User: How can an antibody grip a surface where acidic and basic side chains lie among aromatic and aliphatic ones, when burying a charge means stripping away its water? My target is an HTH merR-type domain-containing protein.

Target: MPDNTGKDLKMFYSISEVAEMFDVQPTLLRYWEKHFPQIAPKRLNRNVRQYTQDEINKIRVVYNLVKVRGLKLDAAAKLIKKNRGGEEKKTEVVTLLQDIREELLTIKDKLNQL

Starting antibody Fv: VH: QVQLQESGPGLVKPSETLSLTCTVSGGSMSDLVFTWIRQPPGKGLEWIGYINDDGSDEYNPSLKSRVTISVDTSKSQFSLKLSSVTAADTAVYYCATQSYIGGLLLSGADVWGHGTTVTVSS VL: DIQMTQSPSSVSASVGDRVTITCRASQGVSSYLAWYQQKPGKAPKLLIYAASSLQSGVPSRFSGSGSGTDFTLTISSLQPEDFATYYCQQIKYDSWTFGQGTKVEIK

Predicted complex (target, then binder):
């Protein structure tokens, strides 16, 4: 209960909780499992998925490639395969920073138009 | 683009099971969500449920205890079963599909069948 | 379950009029909102998806706006073929609820 962070971390998240984190539909997460086999949450039964933080991090990579950057599914899958392993975490950070940079440039452009 | 056609009996007796089939032609069944919608006479559209191509399904809570949607990709079909029907289940029944666009589910139902009228009468 | 409420229930208008239909969700649906047109005896037709994106083949006089809970369908200059009933639908959550419909009639 008390620890150095003072925060509670869940061991498992439901599909609805994960969908809300990314502002996507639950059925989209099921569809991504078909196309990105590295996303493999445990099943309590046929229809109940449990997501660990590791699964959520894999979904975040897909989310950034597909929804934020607009890559087609095949291109995103190839890119993830190319960067498998230790490079996957480095690629996630670089991709996230690039996405943040683009969002900041968009905000700057909107402010300059005022 | 796929094309959809509903089929099934137009008359069903109360307490029996309504069973409809939607035949998919002119394209792949991959990357689609398969949906059933109904419309009672003179009333609005009511969503019944959907099924993904992997078999994951969801239903309107008001119908959930009585409804099953199934998909058979080998026959290019998906189906609706609604048990224990009453006169309130009289409606035009539509099948529809929704497409994934760019790996995202942003579209609404972009392809519809022509609709089939089902009457529940003694 | 998410309630979708359309206003008005009906509108009487003339060719050339600007028509505005609203749709309100009982909770936020982001931009996961579609608009449909339905003529008597026909299946509905998708007009707008993702709140504001025009479906292929739909005339540019149709436009959608809004996000979250409040959405608007606008017909900028009503044409004779636009007299129909219009429905909104949310697809954010697994229960894909329709609004009750708005009928656009000849004045």
């Amino acid at each position: 209960m008390p620890d150095n962070t003072g925060k509670d971390l869940k061991m498992f998240y439901s599909i609805s909780e994960v969908a809300e984190m990314f502002d996507v539909q639950p059925t989209l997460l099921r569809y991504w499992e078909k196309h990105f086999p590295q996303i493999a949450p445990k099943r309590l039964n046929r229809n109940v998925r449990q997501y660990t933080q590791d699964e959520i991090n894999k979904i975040r990579v897909v989310y950034n490639l597909v929804k934020v950057r607009g890559l087609k599914l095949d291109a995103a899958a190839k890119l993830i395969k190319k960067n498998r392993g230790g490079e996957e975490k480095k690629t996630e950070v670089v991709t996230l920073l690039q996405d943040i940079r683009e969002e900041l440039l968009t905000i700057k452009d909107k402010l300059n138009q005022l | 683009q796929v094309q959809l056609q509903e089929s099934g009996p137009g008359l069903v007796k109360p307490s029996e099971t309504l069973s409809l089939t939607c035949t998919v032609s002119g394209g792949s069944m991959s990357d689609l969500v398969f949906t059933w919608i109904r419309q009672p006479p003179g009333k609005g559209l009511e969503w019944i449920g959907y099924i993904n191509d992997d078999g994951s399904d969801e239903y309107n809570p008001s119908l959930k205890s009585r409804v099953t949607i199934s998909v058979d990709t080998s026959k290019s079909q998906f189906s609706l079963k609604l048990s224990s029907v009453t006169a309130a289940d009289t409606a035009v029944y539509y099948c529809a599909t929704q497409s994934y666009i760019g790996g995202l589910l942003l579209s609404g139902a972009d392809v519809w069948g022509h609709g089939t009228t089902v009457t529940v009468s003694s | 379950d998410i309630q979708m409420t359309q206003s008005p229930s009906s509108v009487s208008a003339s060719v050339g009029d600007r028509v505005t239909i609203t749709c309100r969700a009982s909770q936020g649906v982001s931009s996961y909102l579609a608009w449909y047109q339905q003529k008597p005896g026909k299946a509905p037709k998708l007009l707008i998806y993702a709140a504001s994106s025009l479906q292929s083949g739909v005339p540019s006089r149709f436009s959608g706006s809004g996000s979250g809970t409040d959405f608007t369908l606008t017909i900028s200059s009503l044409q004779p073929e636009d007299f129909a009933t219009y429905y909104c639908q949310q697809i954010k959550y697994d229960s894909w609820t329709f609004g009750q419909g708005t009928k656009v009639e000849i004045k």

Expert: Every structure and binding outcome here is computed, not measured. Numbering is sequential along each chain; H: and L: mark the antibody's heavy and light chains, and unprefixed residues are the target's.

User: H:Tyr50 rests against Thr27 and hydrogen-bonds to Arg30, while H:Ser56 grazes Arg30 and Arg49. Does H:Y50K/H:S56K impair binding?

Expert: Yes, predicted binding is severely impaired, with no reliable pose. Two lysines beside target arginines probably bring repulsion.

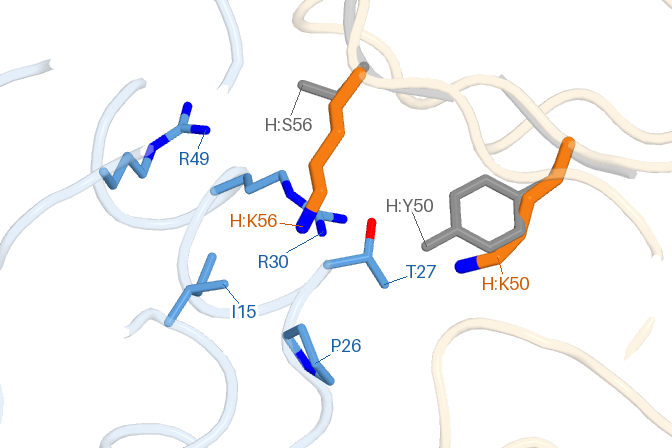
H:Y50K/H:S56K overlaid on the starting pose near Thr27, Arg30 and Arg49, with old side chains gray, new ones orange and target residues blue. Here and below, any dashes link polar atoms that lie close in one sampled model; the description keeps to bonds found in a majority of the models.

User: H:Leu105's backbone bonds to Gln25, L:Ser30 bonds to Asp23, and L:Tyr32 contacts Asp23, Gln25 and Lys67. Estimate whether H:L105I/L:S30L/L:Y32L improves, impairs or maintains binding.

Expert: It likely impairs it greatly. The new leucines touch Asp23 and Gln25, but all three positions lose their hydrogen bonds, perhaps leaving polar groups covered without partners.

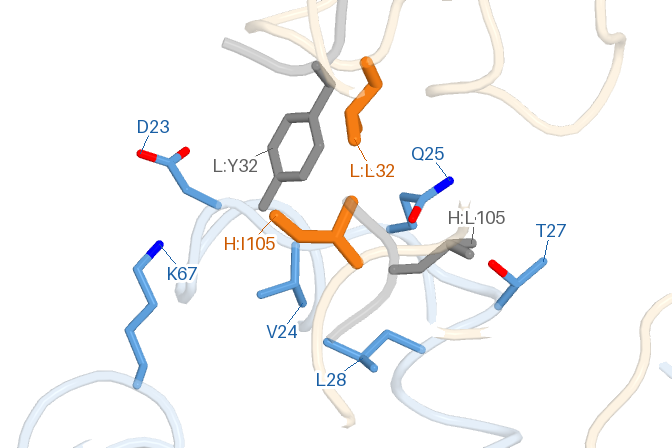
L:Y32L/H:L105I near Asp23, Gln25 and Lys67.

User: H:Asp31 hydrogen-bonds to Tyr31 and His35, and L:Tyr32 lies against Asp23. Does H:D31W/L:Y32E retain less affinity than the running best?

Expert: Yes, far less is predicted, and no dependable pose emerges. Glutamate may repel Asp23, and tryptophan may crowd Tyr31.

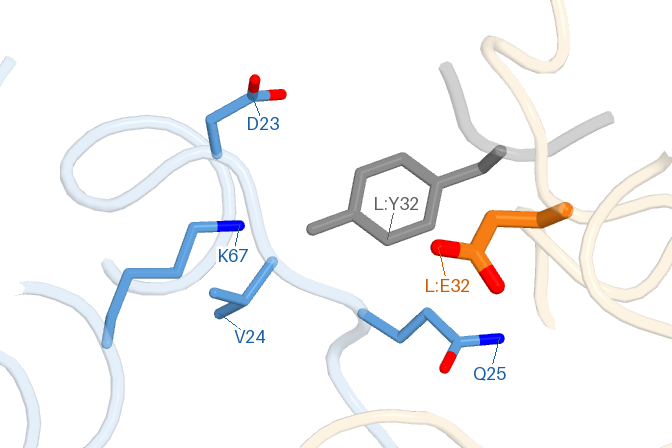
L:Y32E near Asp23, Gln25 and Lys67.

User: H:Tyr100 meets Leu28 and Tyr31, H:Ser56 skims Arg30, and L:Ser30 bonds to Asp23. Would you call H:S56G/H:Y100I/L:S30F a stronger or weaker binder?

Expert: Much weaker, as modelled. The pose is uncertain, but losing an aromatic ring and the bond to Asp23 could both matter.

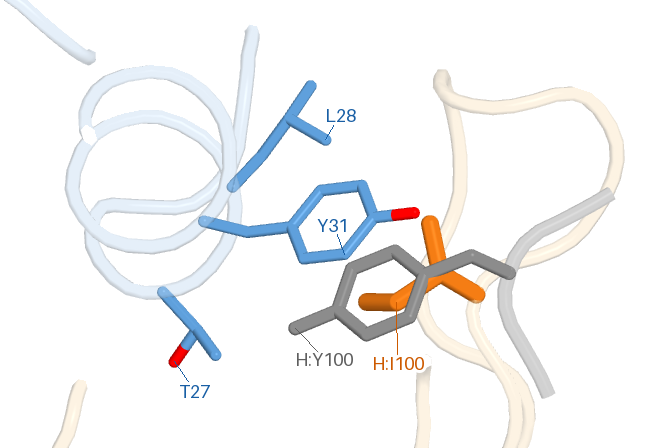
H:Y100I near Thr27, Leu28 and Tyr31.

User: L:Lys92 forms salt bridges with Glu20 and Asp23. Does changing it along with those two serines, in H:S56A/L:S30W/L:K92W, impair binding?

Expert: Yes, computed binding falls sharply, with no trustworthy pose. Two bulky rings probably suit this acidic patch less than a hydroxyl and a positive charge do.

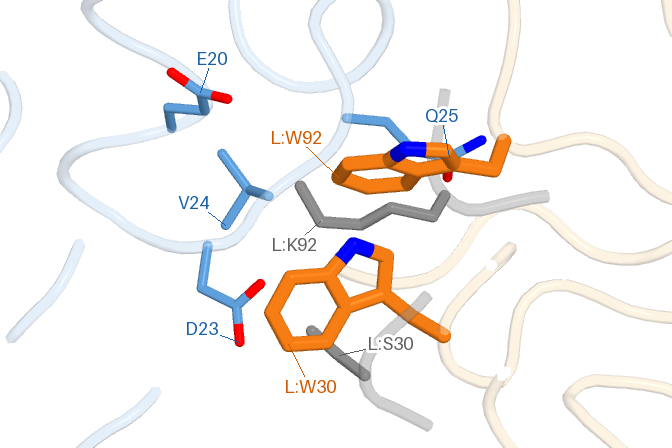
L:S30W/L:K92W near Glu20 and Asp23.

User: H:Leu104 touches Val66 and Lys67, L:Ser30 bonds to Asp23, and L:Asp94 touches Pro26 and pairs with Arg30. What is your estimate for H:L104I/L:S30T/L:D94V?

Expert: It likely maintains binding, so the start remains the running best. Isoleucine and threonine preserve their predecessors' contacts, while valine loses them. A new salt bridge between H:Asp31 and Lys34 may compensate.

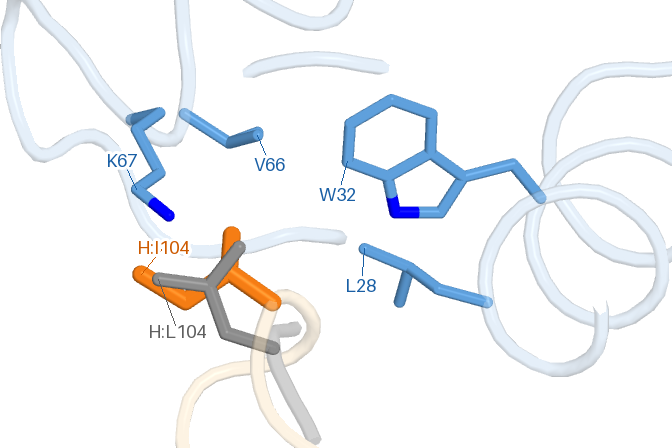
H:L104I near Val66 and Lys67.

User: H:Ser56 only brushes Arg30 and Arg49, while L:Tyr32 bonds to Lys67 and Asp23's backbone. Does H:S56N/L:Y32H retain less affinity?

Expert: No, it is predicted to hold more and becomes the running best. Asparagine lies against Arg30 and hydrogen-bonds to Arg49; histidine touches Val24 and Gln25 without tyrosine's bonds. The amide's longer reach may help, though neither mutation is tested alone.

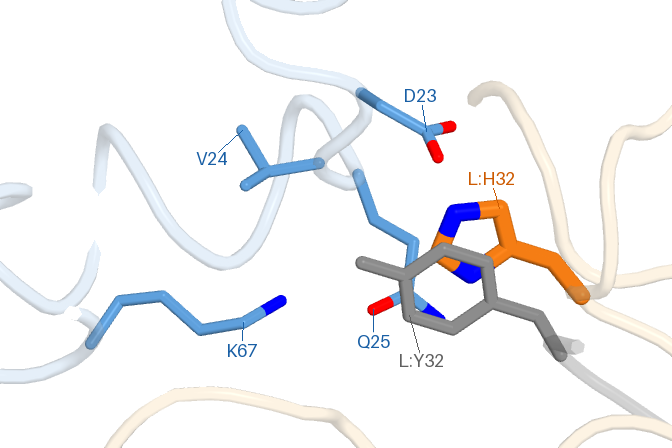
L:Y32H near Asp23, Val24, Gln25 and Lys67.

User: H:Ser30 grazes Lys34, H:Tyr50 contacts Thr27 and Arg30, and H:Leu106's backbone bonds to Gln25. Would adding H:S30D/H:Y50T/H:L106R make a stronger or weaker binder?

Expert: Neither; predicted binding is comparable, and the mutations are not kept. None of the new residues holds a steady contact, but H:Leu105 settles against Gln25 and Thr27, possibly offsetting the losses.

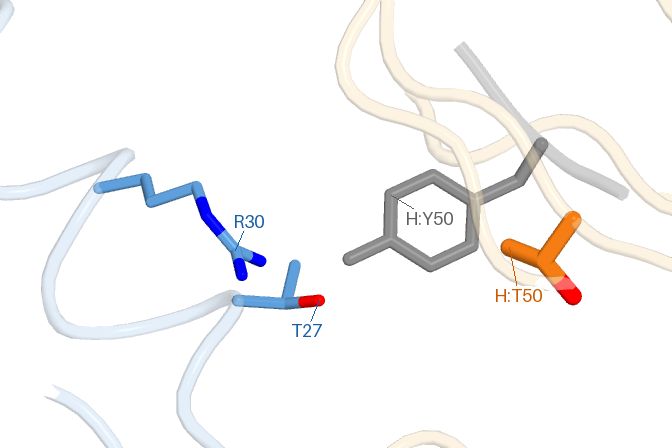
H:Y50T near Thr27 and Arg30.

User: H:Asn56 bonds to Arg49, H:Tyr100 covers Thr27, Leu28 and Tyr31, and H:Leu104 touches Trp32, Val66 and Lys67. Does H:N56P/H:Y100L/H:L104Y impair binding?

Expert: Yes, modelled binding is impaired. Proline loses the Arg49 bond, leucine reaches only Tyr31, and tyrosine keeps Val66 and Lys67 but loses Trp32. Reduced packing and lost hydrogen bonds plausibly share the blame.

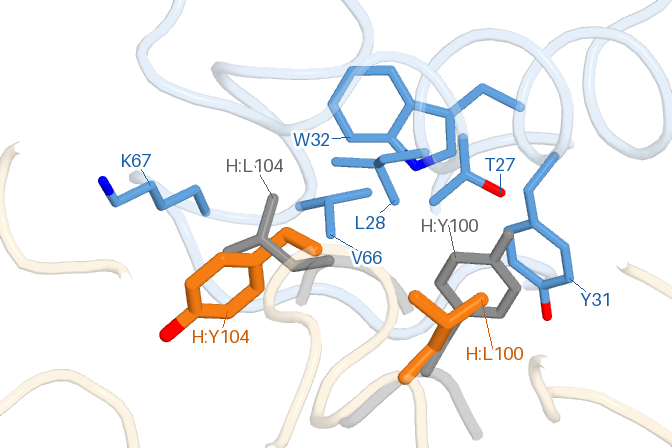
H:Y100L/H:L104Y near Tyr31, Trp32, Val66 and Lys67.

User: H:Asp31 touches Tyr31, pairs with Lys34 and bonds to His35; L:Ser30 bonds to Asp23. Estimate the effect of H:D31S/L:S30F.

Expert: It likely impairs binding badly. Serine contacts only Tyr31, phenylalanine presses on Glu20 and Asp23, and L:Lys92 loses its bridge to Glu20. Poorer charge pairing in both regions may be responsible.

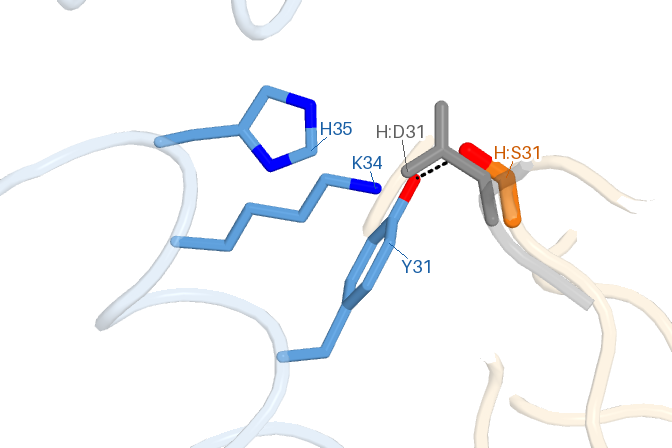
H:D31S near Tyr31, Lys34 and His35.

User: H:Asp54 touches Lys34, H:Tyr100 spans Thr27, Leu28 and Tyr31, and H:Gly102 skims Val66. Does H:D54R/H:Y100K/H:G102F retain less affinity than the running best?

Expert: Yes, far less is expected, and its placement is unresolved. Added positive charges may repel this basic stretch of helix, and phenylalanine may distort the loop.

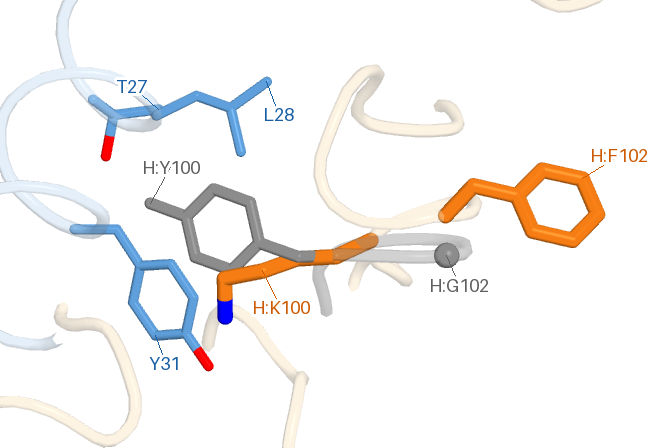
H:Y100K/H:G102F with Thr27, Leu28 and Tyr31.

User: H:Tyr100 also hydrogen-bonds to Thr27, whereas H:Ser107 has no steady partner. Would you call H:Y100F/H:S107D stronger or weaker?

Expert: Neither; the prediction is comparable, and the running best stands. Phenylalanine keeps the packing without the Thr27 bonds, and aspartate bonds to Gln25. The ring seems more important than its hydroxyl, although aspartate could be masking a loss.

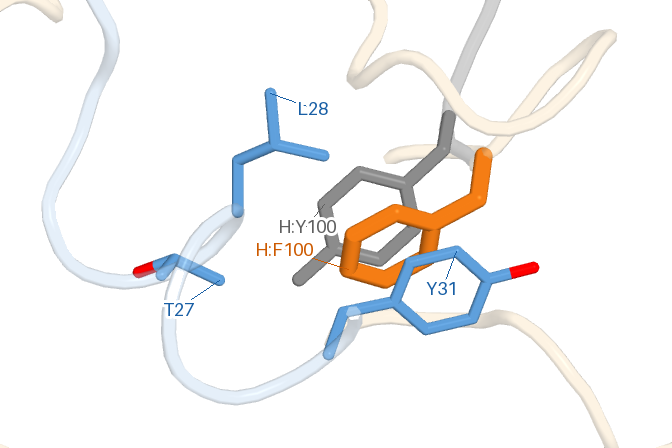
H:Y100F near Thr27, Leu28 and Tyr31.

User: H:Gly103's backbone bonds to Trp32, H:Leu104 meets Trp32, Val66 and Lys67, and L:His32 touches Val24 and Gln25. Does H:G103P/H:L104Y/L:H32Y impair binding?

Expert: No, it improves predicted binding and becomes the running best. Proline keeps the Trp32 bond and nestles against Val66, Lys72 and Leu73. H:Tyr104 bonds to Lys67 and the backbones of Gly70 and Leu71, while the restored L:Tyr32 regains Asp23's backbone. Since H:L104Y also appears in a losing design, proline may be shaping the loop to position it, but the contributions cannot be separated.

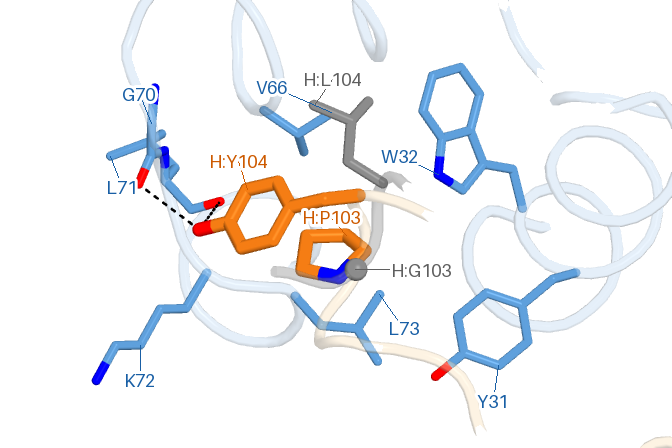
H:G103P/H:L104Y near Trp32, Val66, Gly70, Leu71, Lys72 and Leu73.

User: H:Pro103 has those contacts, H:Tyr50 meets Thr27 and Arg30, and H:Leu106 meets Gln25 and Thr27. How do you estimate H:Y50W/H:P103V/H:L106V fares?

Expert: It likely impairs binding. H:Val106 preserves its contacts, but H:Val103 loses Lys72, tryptophan scarcely reaches Arg30, and H:Glu58 loses its bridge to Arg30. The larger ring may disturb that pairing, and the loop may loosen without proline.

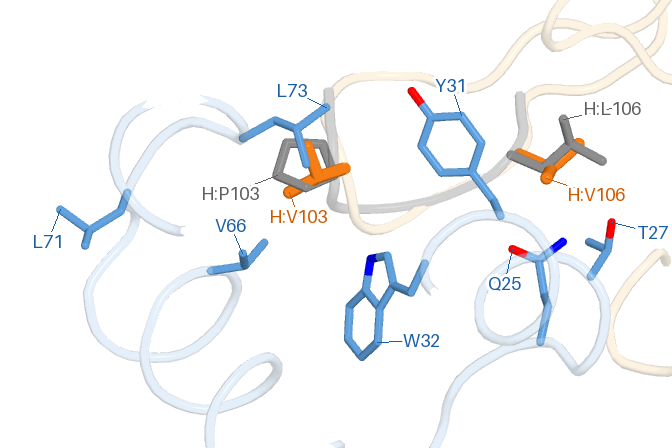
H:P103V/H:L106V near Gln25, Thr27, Trp32, Val66 and Leu73.

User: H:Gly102 now grazes Tyr31, and L:Ile91's backbone bonds to Gln25. Does H:G102W/L:I91G retain less affinity?

Expert: Yes, much less, by prediction. Tryptophan gains contacts with Val66, Leu71, Lys72 and Leu73, and glycine keeps the Gln25 bond. H:Tyr100 loses its Thr27 bond and H:Pro103 loses Leu73, but the contacts do not readily explain so large a drop.

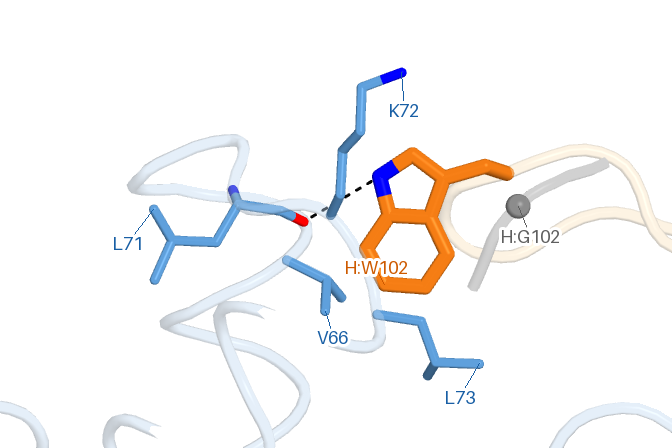
H:G102W near Val66, Leu71, Lys72 and Leu73.

User: Which design is best overall?

Expert: The one carrying H:S56N/H:G103P/H:L104Y, with L:Tyr32 restored, is predicted to bind far better than the start, with a confidently modelled interface.

Its sequence: VH: QVQLQESGPGLVKPSETLSLTCTVSGGSMSDLVFTWIRQPPGKGLEWIGYINDDGNDEYNPSLKSRVTISVDTSKSQFSLKLSSVTAADTAVYYCATQSYIGPYLLSGADVWGHGTTVTVSS VL: DIQMTQSPSSVSASVGDRVTITCRASQGVSSYLAWYQQKPGKAPKLLIYAASSLQSGVPSRFSGSGSGTDFTLTISSLQPEDFATYYCQQIKYDSWTFGQGTKVEIK

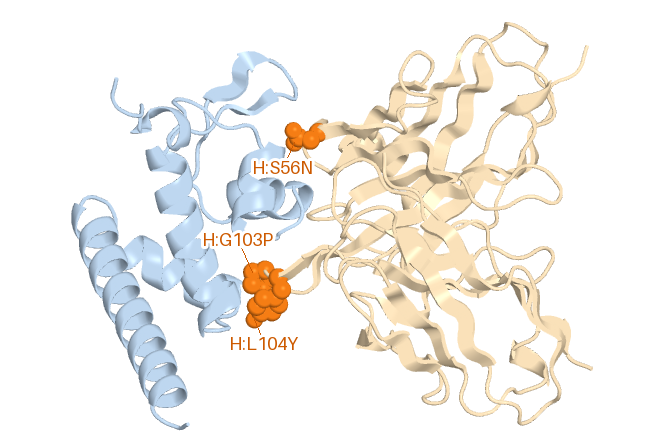
The final complex, with the target pale blue, the binder pale orange and the side chains of H:S56N/H:G103P/H:L104Y as orange spheres.

User: What does this target want from a binder?

Expert: The predictions favor an aromatic ring at H:100 over Thr27, Leu28 and Tyr31, and H:Pro103 together with H:Tyr104 against the stretch from Val66 to Leu73. Around these they favor complementary polar groups: H:Asp31 and H:Asp53 for Lys34, H:Glu58 for Arg30, H:Asn56 for Arg49, and L:Lys92 plus a small hydroxyl side chain at L:30 for Asp23. Tyrosine or histidine suits L:32.

They disfavor added positive charge near Arg30 and Lys34, large hydrophobic residues at L:30, and bulky replacements for H:Gly102. Because the mutations come in groups, each preference remains an inference.